User: The target is bacterial peptide deformylase: MQNERNKAGSGEPQPMRKVLDCDSPILRKKSKPITKIDDDLIDLIKEMFVIMKTTAPKGIGFAAPQIGELIRLVVIDYGEGEMVFINPEILSREGECIYKEGCLSIPGLWADVKRAEKIRFACTNLRGKRVEGEATGILARVLQHEIDHLDGKLFTDYIEPGQEIELDEGVTLPKRFQEKLMKGDKK

The starting binder is a nanobody: QVKLQQSGGGLVQPGGSLRLSCAASESLFFFRLVGWYRQAPGNQRELVATITLAGRTNYADSVKGRFTISRDNAKNTVYLQMNNLEPGDTAVYYCNLKRYSLHGPDPDYWGQGTQVTVSS

This is the structural model for those sequences.
Amino acid sequence: MQNERNKAGSGEPQPMRKVLDCDSPILRKKSKPITKIDDDLIDLIKEMFVIMKTTAPKGIGFAAPQIGELIRLVVIDYGEGEMVFINPEILSREGECIYKEGCLSIPGLWADVKRAEKIRFACTNLRGKRVEGEATGILARVLQHEIDHLDGKLFTDYIEPGQEIELDEGVTLPKRFQEKLMKGDKK
Amino acid sequence: QVKLQQSGGGLVQPGGSLRLSCAASESLFFFRLVGWYRQAPGNQRELVATITLAGRTNYADSVKGRFTISRDNAKNTVYLQMNNLEPGDTAVYYCNLKRYSLHGPDPDYWGQGTQVTVSS
């Protein structure tokens, strides 16, 4: 039986949520837009940063679907401060770059992923104002990765047949990747 | 694979100046921390200077006030300006770039090294 998360009286901490793995059907669903910025959302944002920073190995980006919340919320911190992206969208993409990616929901697996080198994006900030920006480098990479989660996409969707991957010892490949990833065994 | 190409270095008299360069094969915006280390014969490699993506710098006490680290993001190059050089600065200098990992340990990349010799 699944219990609804109870928001007990003010000041009582909620149990931290568990990061869903890639077999969870929730990770394949589209997230809904956020329509209000309230105390519940602020509490969720704080929880997401704690989870991201305390996971081993730690992450630098995190999307709400990864803890079962199907809302369009992304948080990022790669060491230059906490960033919150409410209802983010990519307005344009420019160039290509290849970068090795991993994901909190797919522990022990890494692969090179081709994505845009530079993006223009829009999001809503914590004051409720719609803003636009440009990103390149690690910010562009992480933001594209995390926005995909809001649309039910995983970085492993970009792994091509025969492409090399990195696996930790004992990691079991999800069935949906087996025919794709087994072609990387070229000896 | 990230490739690093160092240049600069050489022989200089005490009190002289040198500028070291380290060019990366990809954007410096992918690196959390970039810096310089040095190793004299018989010694362990030691930190000289680092600079973060935001531009925050850190220097070893022995070089503070004499060395300046900087980065040129348009050229994907890190520099070490070394002024008022002393014989104790003689070493092989290595650039080091720590790349962001989305999830997992941040990998290190090292340049090939360049010799700096300050005549005694």

Where do they meet?

Model: The structures and binding outcomes here all come from computation, not measurement. Numbering is sequential along each chain, with no antibody scheme.

In the binder's CDR3, Leu102 lies among target Tyr99, Glu101, Arg141, Val142 and His145, flanked by the binder's Tyr100 and His103. CDR1 rests against target Tyr99, Gly137 and Ile138, while CDR2 meets target Tyr78 and Glu80.

User: What does the first round, p.Ala54Gly/p.Arg99Pro, do to the binder?

Model: It is predicted to bind far worse, so the starting design remains the incumbent, the best so far. There, Ala54's backbone hydrogen-bonds to target Glu80, and Arg99 leans on target Tyr99. The variant cannot be placed reliably, leaving its contacts unknown. Proline restricts the backbone and may distort CDR3.

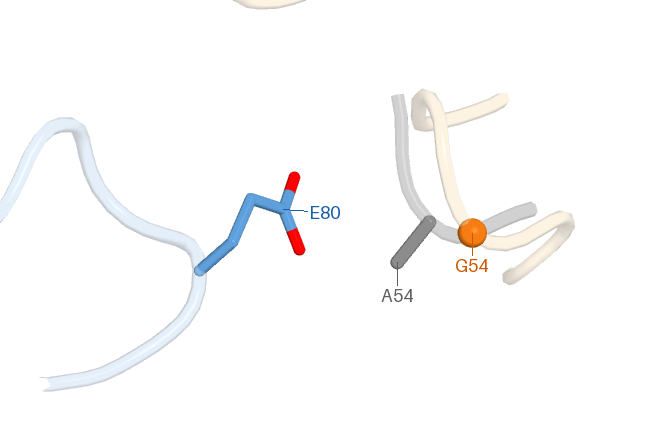
The p.Ala54Gly edit overlaid on the earlier pose near target Glu80, with old side chains gray, new ones orange and target residues blue. In every panel, a dashed line is a polar contact in that particular model; the text goes by what most predictions agree on, which may be fewer bonds.

User: What about p.Arg99Phe/p.Ser101Thr?

Model: Predicted affinity decreases sharply. In the incumbent's CDR3, Arg99 meets target Tyr99 and Ser101 grazes target Ile60. A rigid ring and an added methyl branch might crowd the loop, but there is no dependable pose to confirm it.

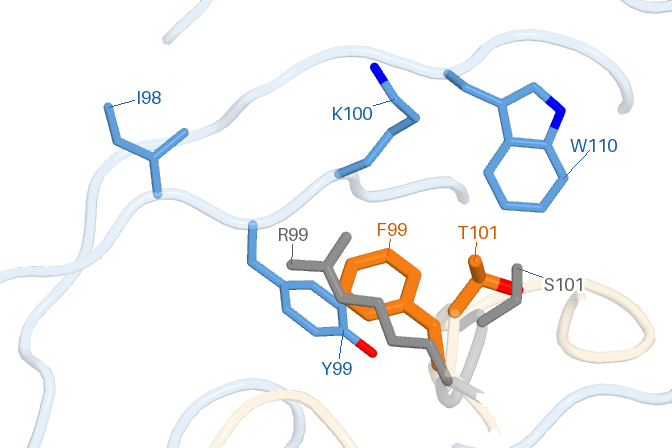
The p.Arg99Phe/p.Ser101Thr edits with target Tyr99, Lys100 and Trp110.

User: And p.Thr52Tyr/p.Arg99Leu/p.Tyr100Asn/p.Pro105Ile?

Model: This is a much poorer predicted binder, with no clear placement. Binder Tyr100 normally nestles against target Tyr78 and Ile138 and hydrogen-bonds to Tyr78's backbone; asparagine is probably too short to do the same. Arg99's contact may also suffer, whereas Thr52 and Pro105 only brush target Glu80 and Pro57, respectively.

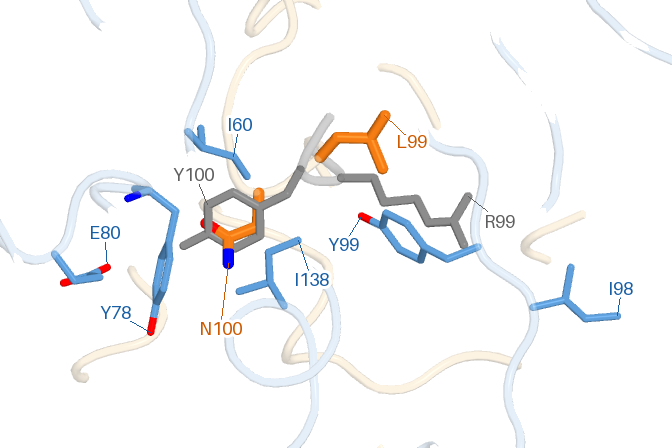
The p.Tyr100Asn/p.Arg99Leu edits on the earlier pose, near target Tyr78, Tyr99 and Ile138.

User: How does p.Leu53Pro/p.Tyr100Asp fare?

Model: By the model, it is far less likely to bind. The incumbent's Leu53, in CDR2, and Tyr100 both rest on target Tyr78. The new contacts are uncertain, but proline and a small charged aspartate would plausibly cover that aromatic ring poorly.

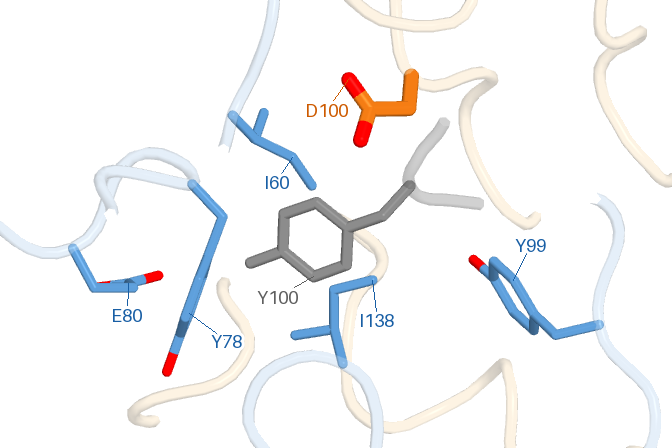
The p.Tyr100Asp edit on the earlier pose, near target Tyr78 and Ile138.

User: What comes of p.Phe29Ile/p.Leu53Lys?

Model: Predicted affinity decreases greatly, and no trustworthy pose emerges. Phe29 in CDR1 makes a backbone hydrogen bond with target Ile138, which isoleucine could keep. Lysine might complement target Glu80 yet suit target Tyr78 less than leucine does. The contacts do not settle the cause.

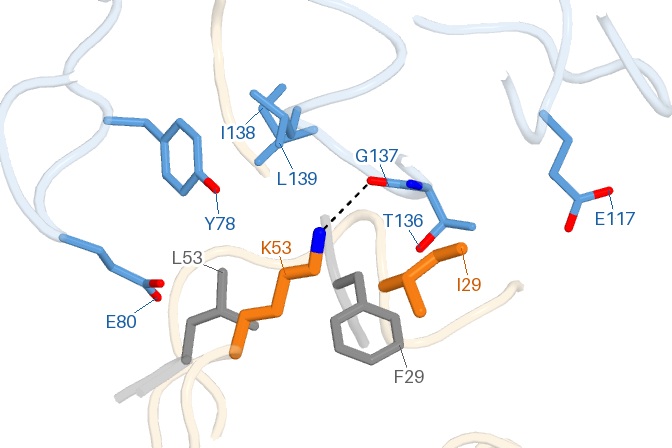
The p.Leu53Lys/p.Phe29Ile edits with target Tyr78, Glu80 and Ile138.

User: What about p.Leu53Tyr/p.Arg56His/p.Leu102Tyr/p.Gly104Leu?

Model: The variant is predicted to bind much worse, and its position is unresolved. Histidine, mostly neutral, is unlikely to preserve Arg56's salt bridge to target Glu80. The other edits all add bulk, which may be awkward in the close surroundings of binder Leu102.

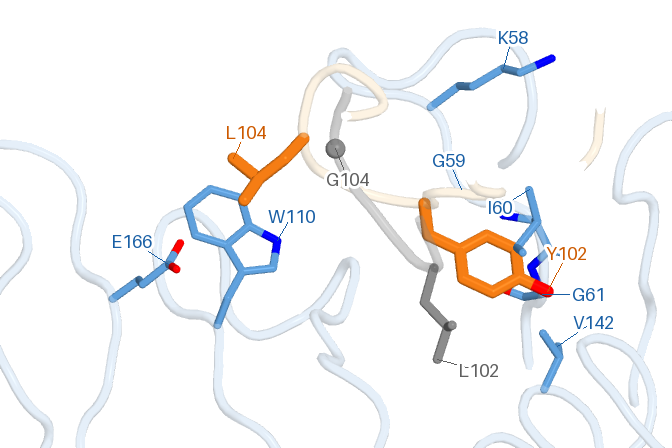
The p.Leu102Tyr/p.Gly104Leu edits on the earlier pose, near target Lys58, Ile60 and Val142.

User: And p.Phe29Leu/p.Arg32Glu/p.Tyr100Glu/p.Ser101Asp?

Model: It is a far poorer predicted binder, lacking a reliable pose. Binder Arg32 and Ser101 make only glancing contacts, but Tyr100's ring is well engaged. Removing it while adding negative charge near target Glu80 could be costly.

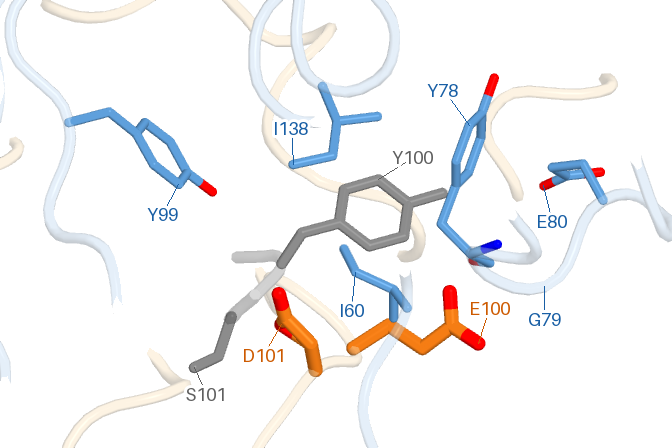
The p.Tyr100Glu/p.Ser101Asp edits on the earlier pose, near target Ile60, Tyr78 and Glu80.

User: How does p.Phe29Leu/p.Phe30Tyr/p.Phe31Val/p.Ser101Arg fare?

Model: Predicted affinity increases, and this becomes the incumbent. Where serine only grazes target Ile60, Arg101 lies against target Trp110 and forms a salt bridge with target Glu166, a natural pairing for a long, positively charged side chain.

Leu29 keeps the backbone bond and adds contact with target Gly137, while Tyr30 extends to target Arg141. Residue 31 still has no stable contact, and Leu53 loses its packing against target Glu80. Arg101 is an appealing explanation, but no edit is isolated.

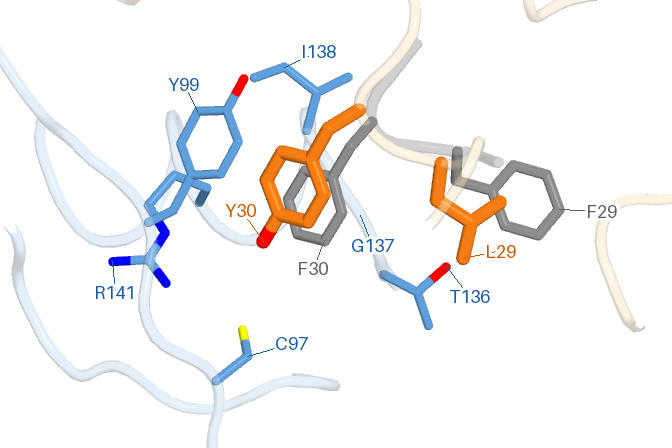
The p.Phe30Tyr/p.Phe29Leu edits with target Gly137, Ile138 and Arg141.

User: What does p.Gly104Asn/p.Asp106His do to that design?

Model: It becomes much less likely to bind, by the model. The incumbent's Gly104 shares a backbone hydrogen bond with target Lys58, while Asp106 has no lasting target partner. The loop may need a shape that glycine adopts easily, though the variant's geometry is uncertain.

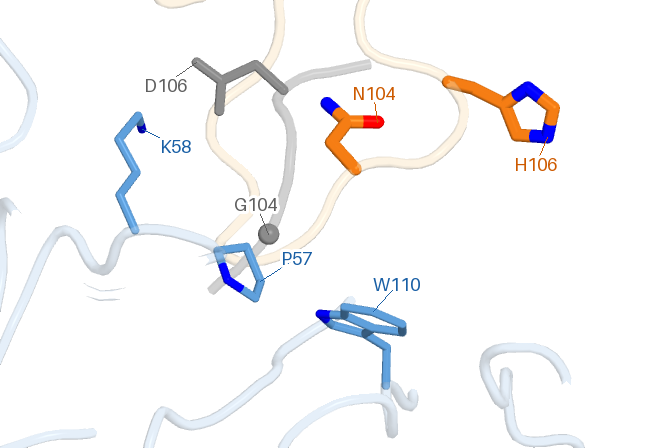
The p.Gly104Asn/p.Asp106His edits on the earlier pose, near target Pro57, Lys58 and Trp110.

User: And p.Tyr30Glu/p.His103Trp?

Model: This pair is predicted to bind far worse, with no convincing placement. Binder His103 fits against target Pro57, Cys103 and Leu104 and hydrogen-bonds to Pro57's backbone. Tryptophan may be too large there, while glutamate takes away the ring facing target Tyr99 and Ile138.

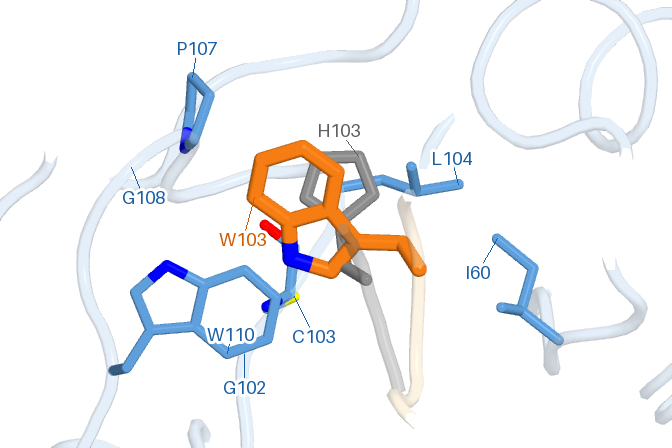
The p.His103Trp edit with target Cys103, Leu104 and Trp110.

User: What comes of p.Ala54Gly/p.Asp108Asn?

Model: It is a better predicted binder, and both edits carry forward. Ala54 only skims target Glu80 by this stage, whereas Gly54 makes a backbone hydrogen bond to it, perhaps because losing the methyl allows a closer approach. Neither residue at binder position 108 steadily touches the target, though an indirect effect is possible.

The gain comes despite Arg101 nearing the like-charged target Lys100, Leu102 leaving target His145, and Gly104 losing its bond to target Lys58. It also points to proline as the likelier problem in the first round.

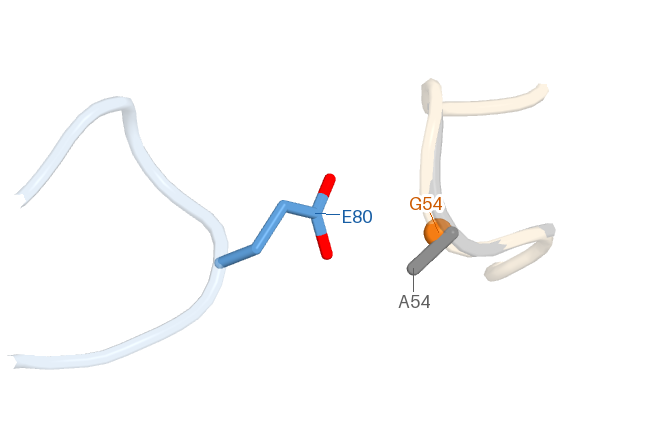
The p.Ala54Gly edit with target Glu80.

User: What about p.Arg99Pro/p.Gly104Ala?

Model: Predicted affinity decreases steeply, so the incumbent stands. Pro99 retains little of arginine's contact with target Tyr99, and Leu102 stops resting on that ring. Ala104 gains contact with target Trp110, and binder Glu26 hydrogen-bonds to target Tyr99, evidently without compensating. Both edits limit backbone freedom, which may strain CDR3.

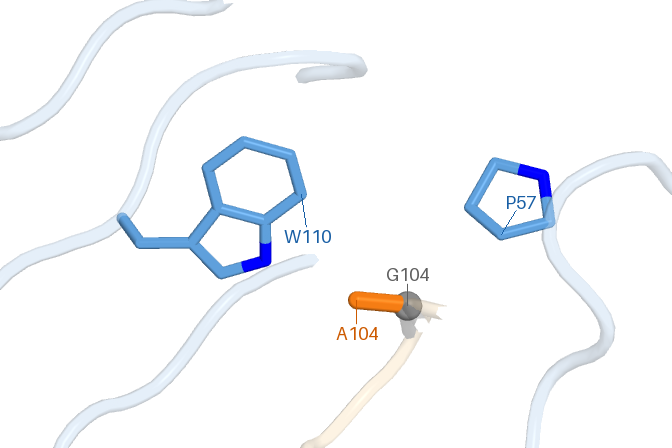
The p.Gly104Ala edit with target Pro57 and Trp110.

User: And p.Tyr30Phe/p.Val34Ala?

Model: By the model, this is more likely to bind, making it the new incumbent. The restored Phe30 keeps tyrosine's partners and adds target Cys97, suggesting that this patch has no need for the hydroxyl. Binder residue 34 has no stable target contact either way, but could influence CDR1's shape. Meanwhile, Arg101 moves away from target Lys100, Arg99 loosens from target Tyr99, and Leu102 loses its packing against target Arg141.

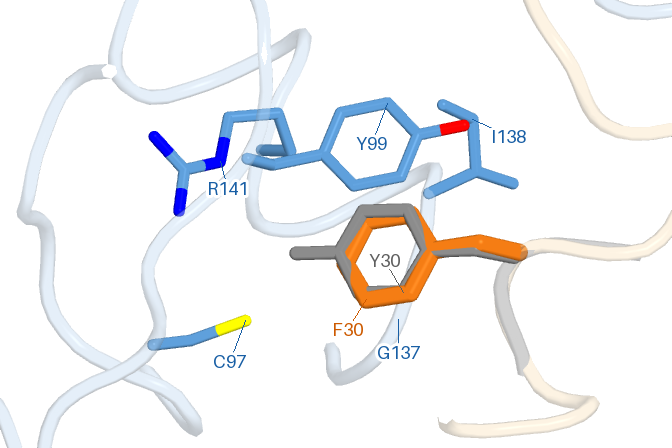
The p.Tyr30Phe edit with target Cys97, Tyr99, Ile138 and Arg141.

User: How does p.Leu53Ile/p.Leu102Val fare?

Model: It is predicted to bind worse and is not kept. Ile53 adds contact with target Glu80, and Arg99 regains target Tyr99. Val102 still meets target Ile60, but swaps leucine's packing against target Glu101 for Gly102, and its backbone bond shifts from target Gly102 to Trp110. The shorter side chain may seat the loop less well.

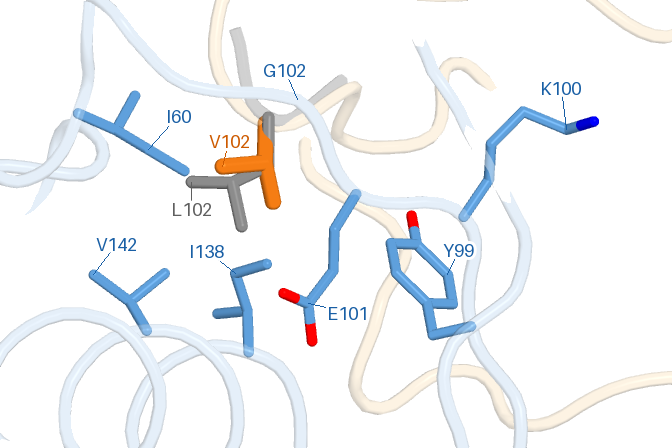
The p.Leu102Val edit with target Ile60, Glu101 and Gly102.

User: What about p.Leu29Trp/p.Phe30Gly/p.Tyr100Lys/p.Gly104Arg?

Model: The result is a much poorer predicted binder that cannot be positioned with confidence. It gives up the Phe30 and Tyr100 rings around target Ile138, probably a serious loss, and adds bulk at binder positions 29 and 104.

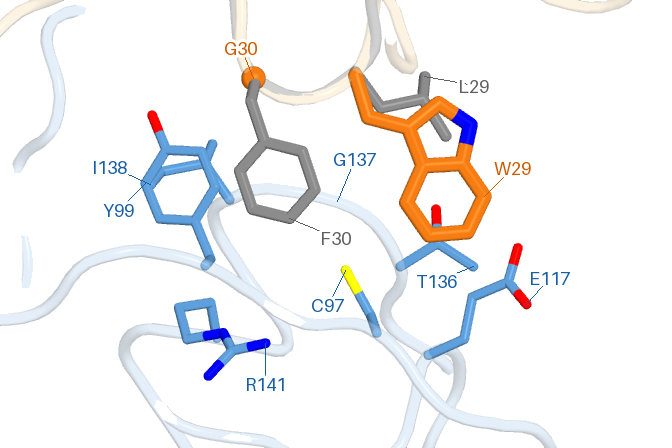
The p.Leu29Trp/p.Phe30Gly edits on the earlier pose, near target Tyr99, Gly137 and Ile138.

User: And p.Phe30Ser/p.Tyr100Ser?

Model: It is far less likely to bind, by the model. Here only those rings change, which strengthens the case that at least one matters. No reliable pose results, but small polar serines presumably cannot cover target Tyr78, Tyr99 and Ile138.

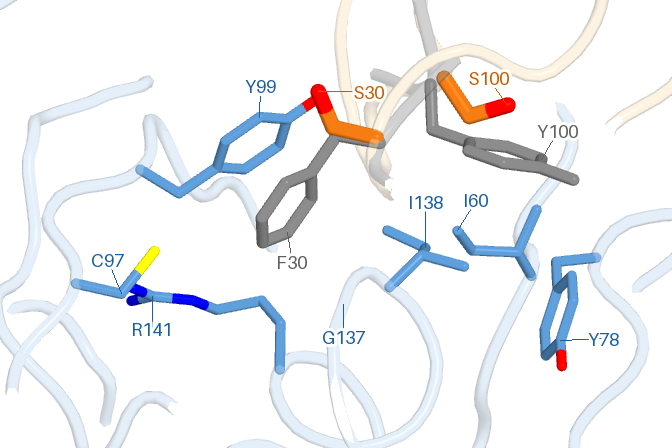
The p.Phe30Ser/p.Tyr100Ser edits on the earlier pose, near target Tyr78, Tyr99 and Ile138.

User: What comes of p.Arg99Val/p.Leu102Phe?

Model: Predicted affinity decreases. Phe102 reaches further than leucine, to target Tyr99, Arg141, Val142 and His145. However, its backbone bonds to target Trp110 instead of Gly102, and binder His103 loses its own bond to Trp110. Val99 lacks even arginine's light touch on target Tyr99. Broader contact may not repay disturbed backbone bonding.

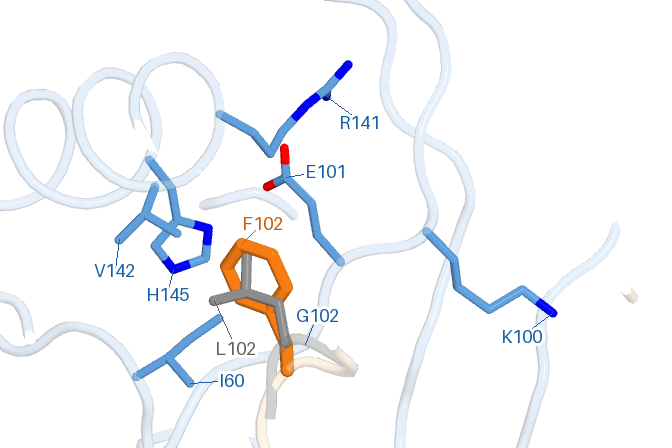
The p.Leu102Phe edit with target Ile60, Gly102, Val142 and His145.

User: How does p.Leu29Ser/p.Arg99His fare?

Model: It is predicted to bind worse than the incumbent. Ser29 keeps the backbone bond to target Ile138 but loses leucine's contact with target Gly137, a plausible cost. His99, like arginine, only brushes target Tyr99. Elsewhere, Leu102 regains target Arg141, while Arg101 again approaches the positive target Lys100.

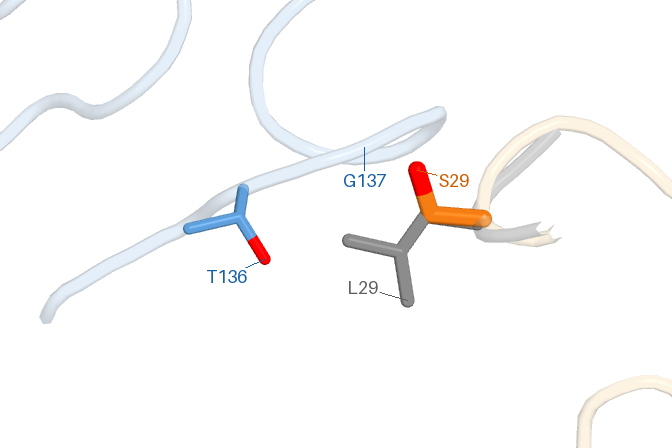
The p.Leu29Ser edit with target Thr136 and Gly137.

User: Which design is best overall?

Model: The incumbent from the p.Tyr30Phe/p.Val34Ala round: QVKLQQSGGGLVQPGGSLRLSCAASESLLFVRLAGWYRQAPGNQRELVATITLGGRTNYADSVKGRFTISRDNAKNTVYLQMNNLEPGDTAVYYCNLKRYRLHGPDPNYWGQGTQVTVSS

It differs from the start by p.Phe29Leu/p.Phe31Val/p.Val34Ala/p.Ala54Gly/p.Ser101Arg/p.Asp108Asn and is predicted to bind far better, with a confidently modelled interface.

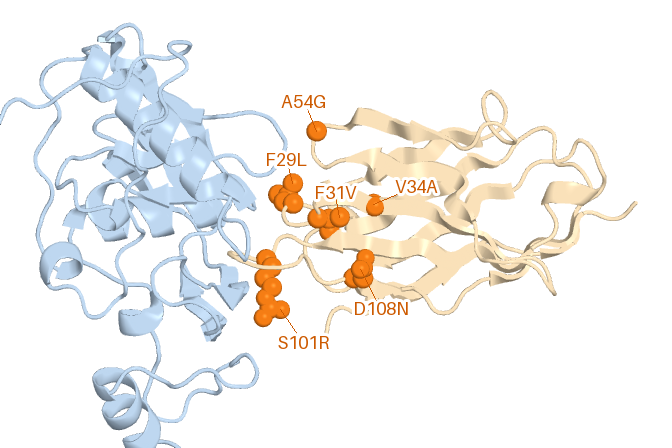
The final complex, with the target pale blue, the binder pale orange and side chains that differ from the start as orange spheres.

User: What does this target want from a binder?

Model: The predictions favor aromatic rings around target Ile138: binder Phe30 toward target Cys97 and Tyr99, and Tyr100 toward target Tyr78. Leu29 and Leu53 supply nonpolar contact beside them. Acidic target residues pair with binder arginines, Glu80 with Arg56 and Glu166 with Arg101, while a small Gly54 offers its backbone to Glu80. In CDR3, medium-sized Leu102 and His103 combine side-chain fit with backbone bonds to target Gly102 and Trp110.

The predictions disfavor small or charged replacements for the rings, resizing Leu102, and replacing Arg99 or Gly104, even though those last two touch the target only lightly. Since every round combines edits, these preferences for individual positions remain inferences.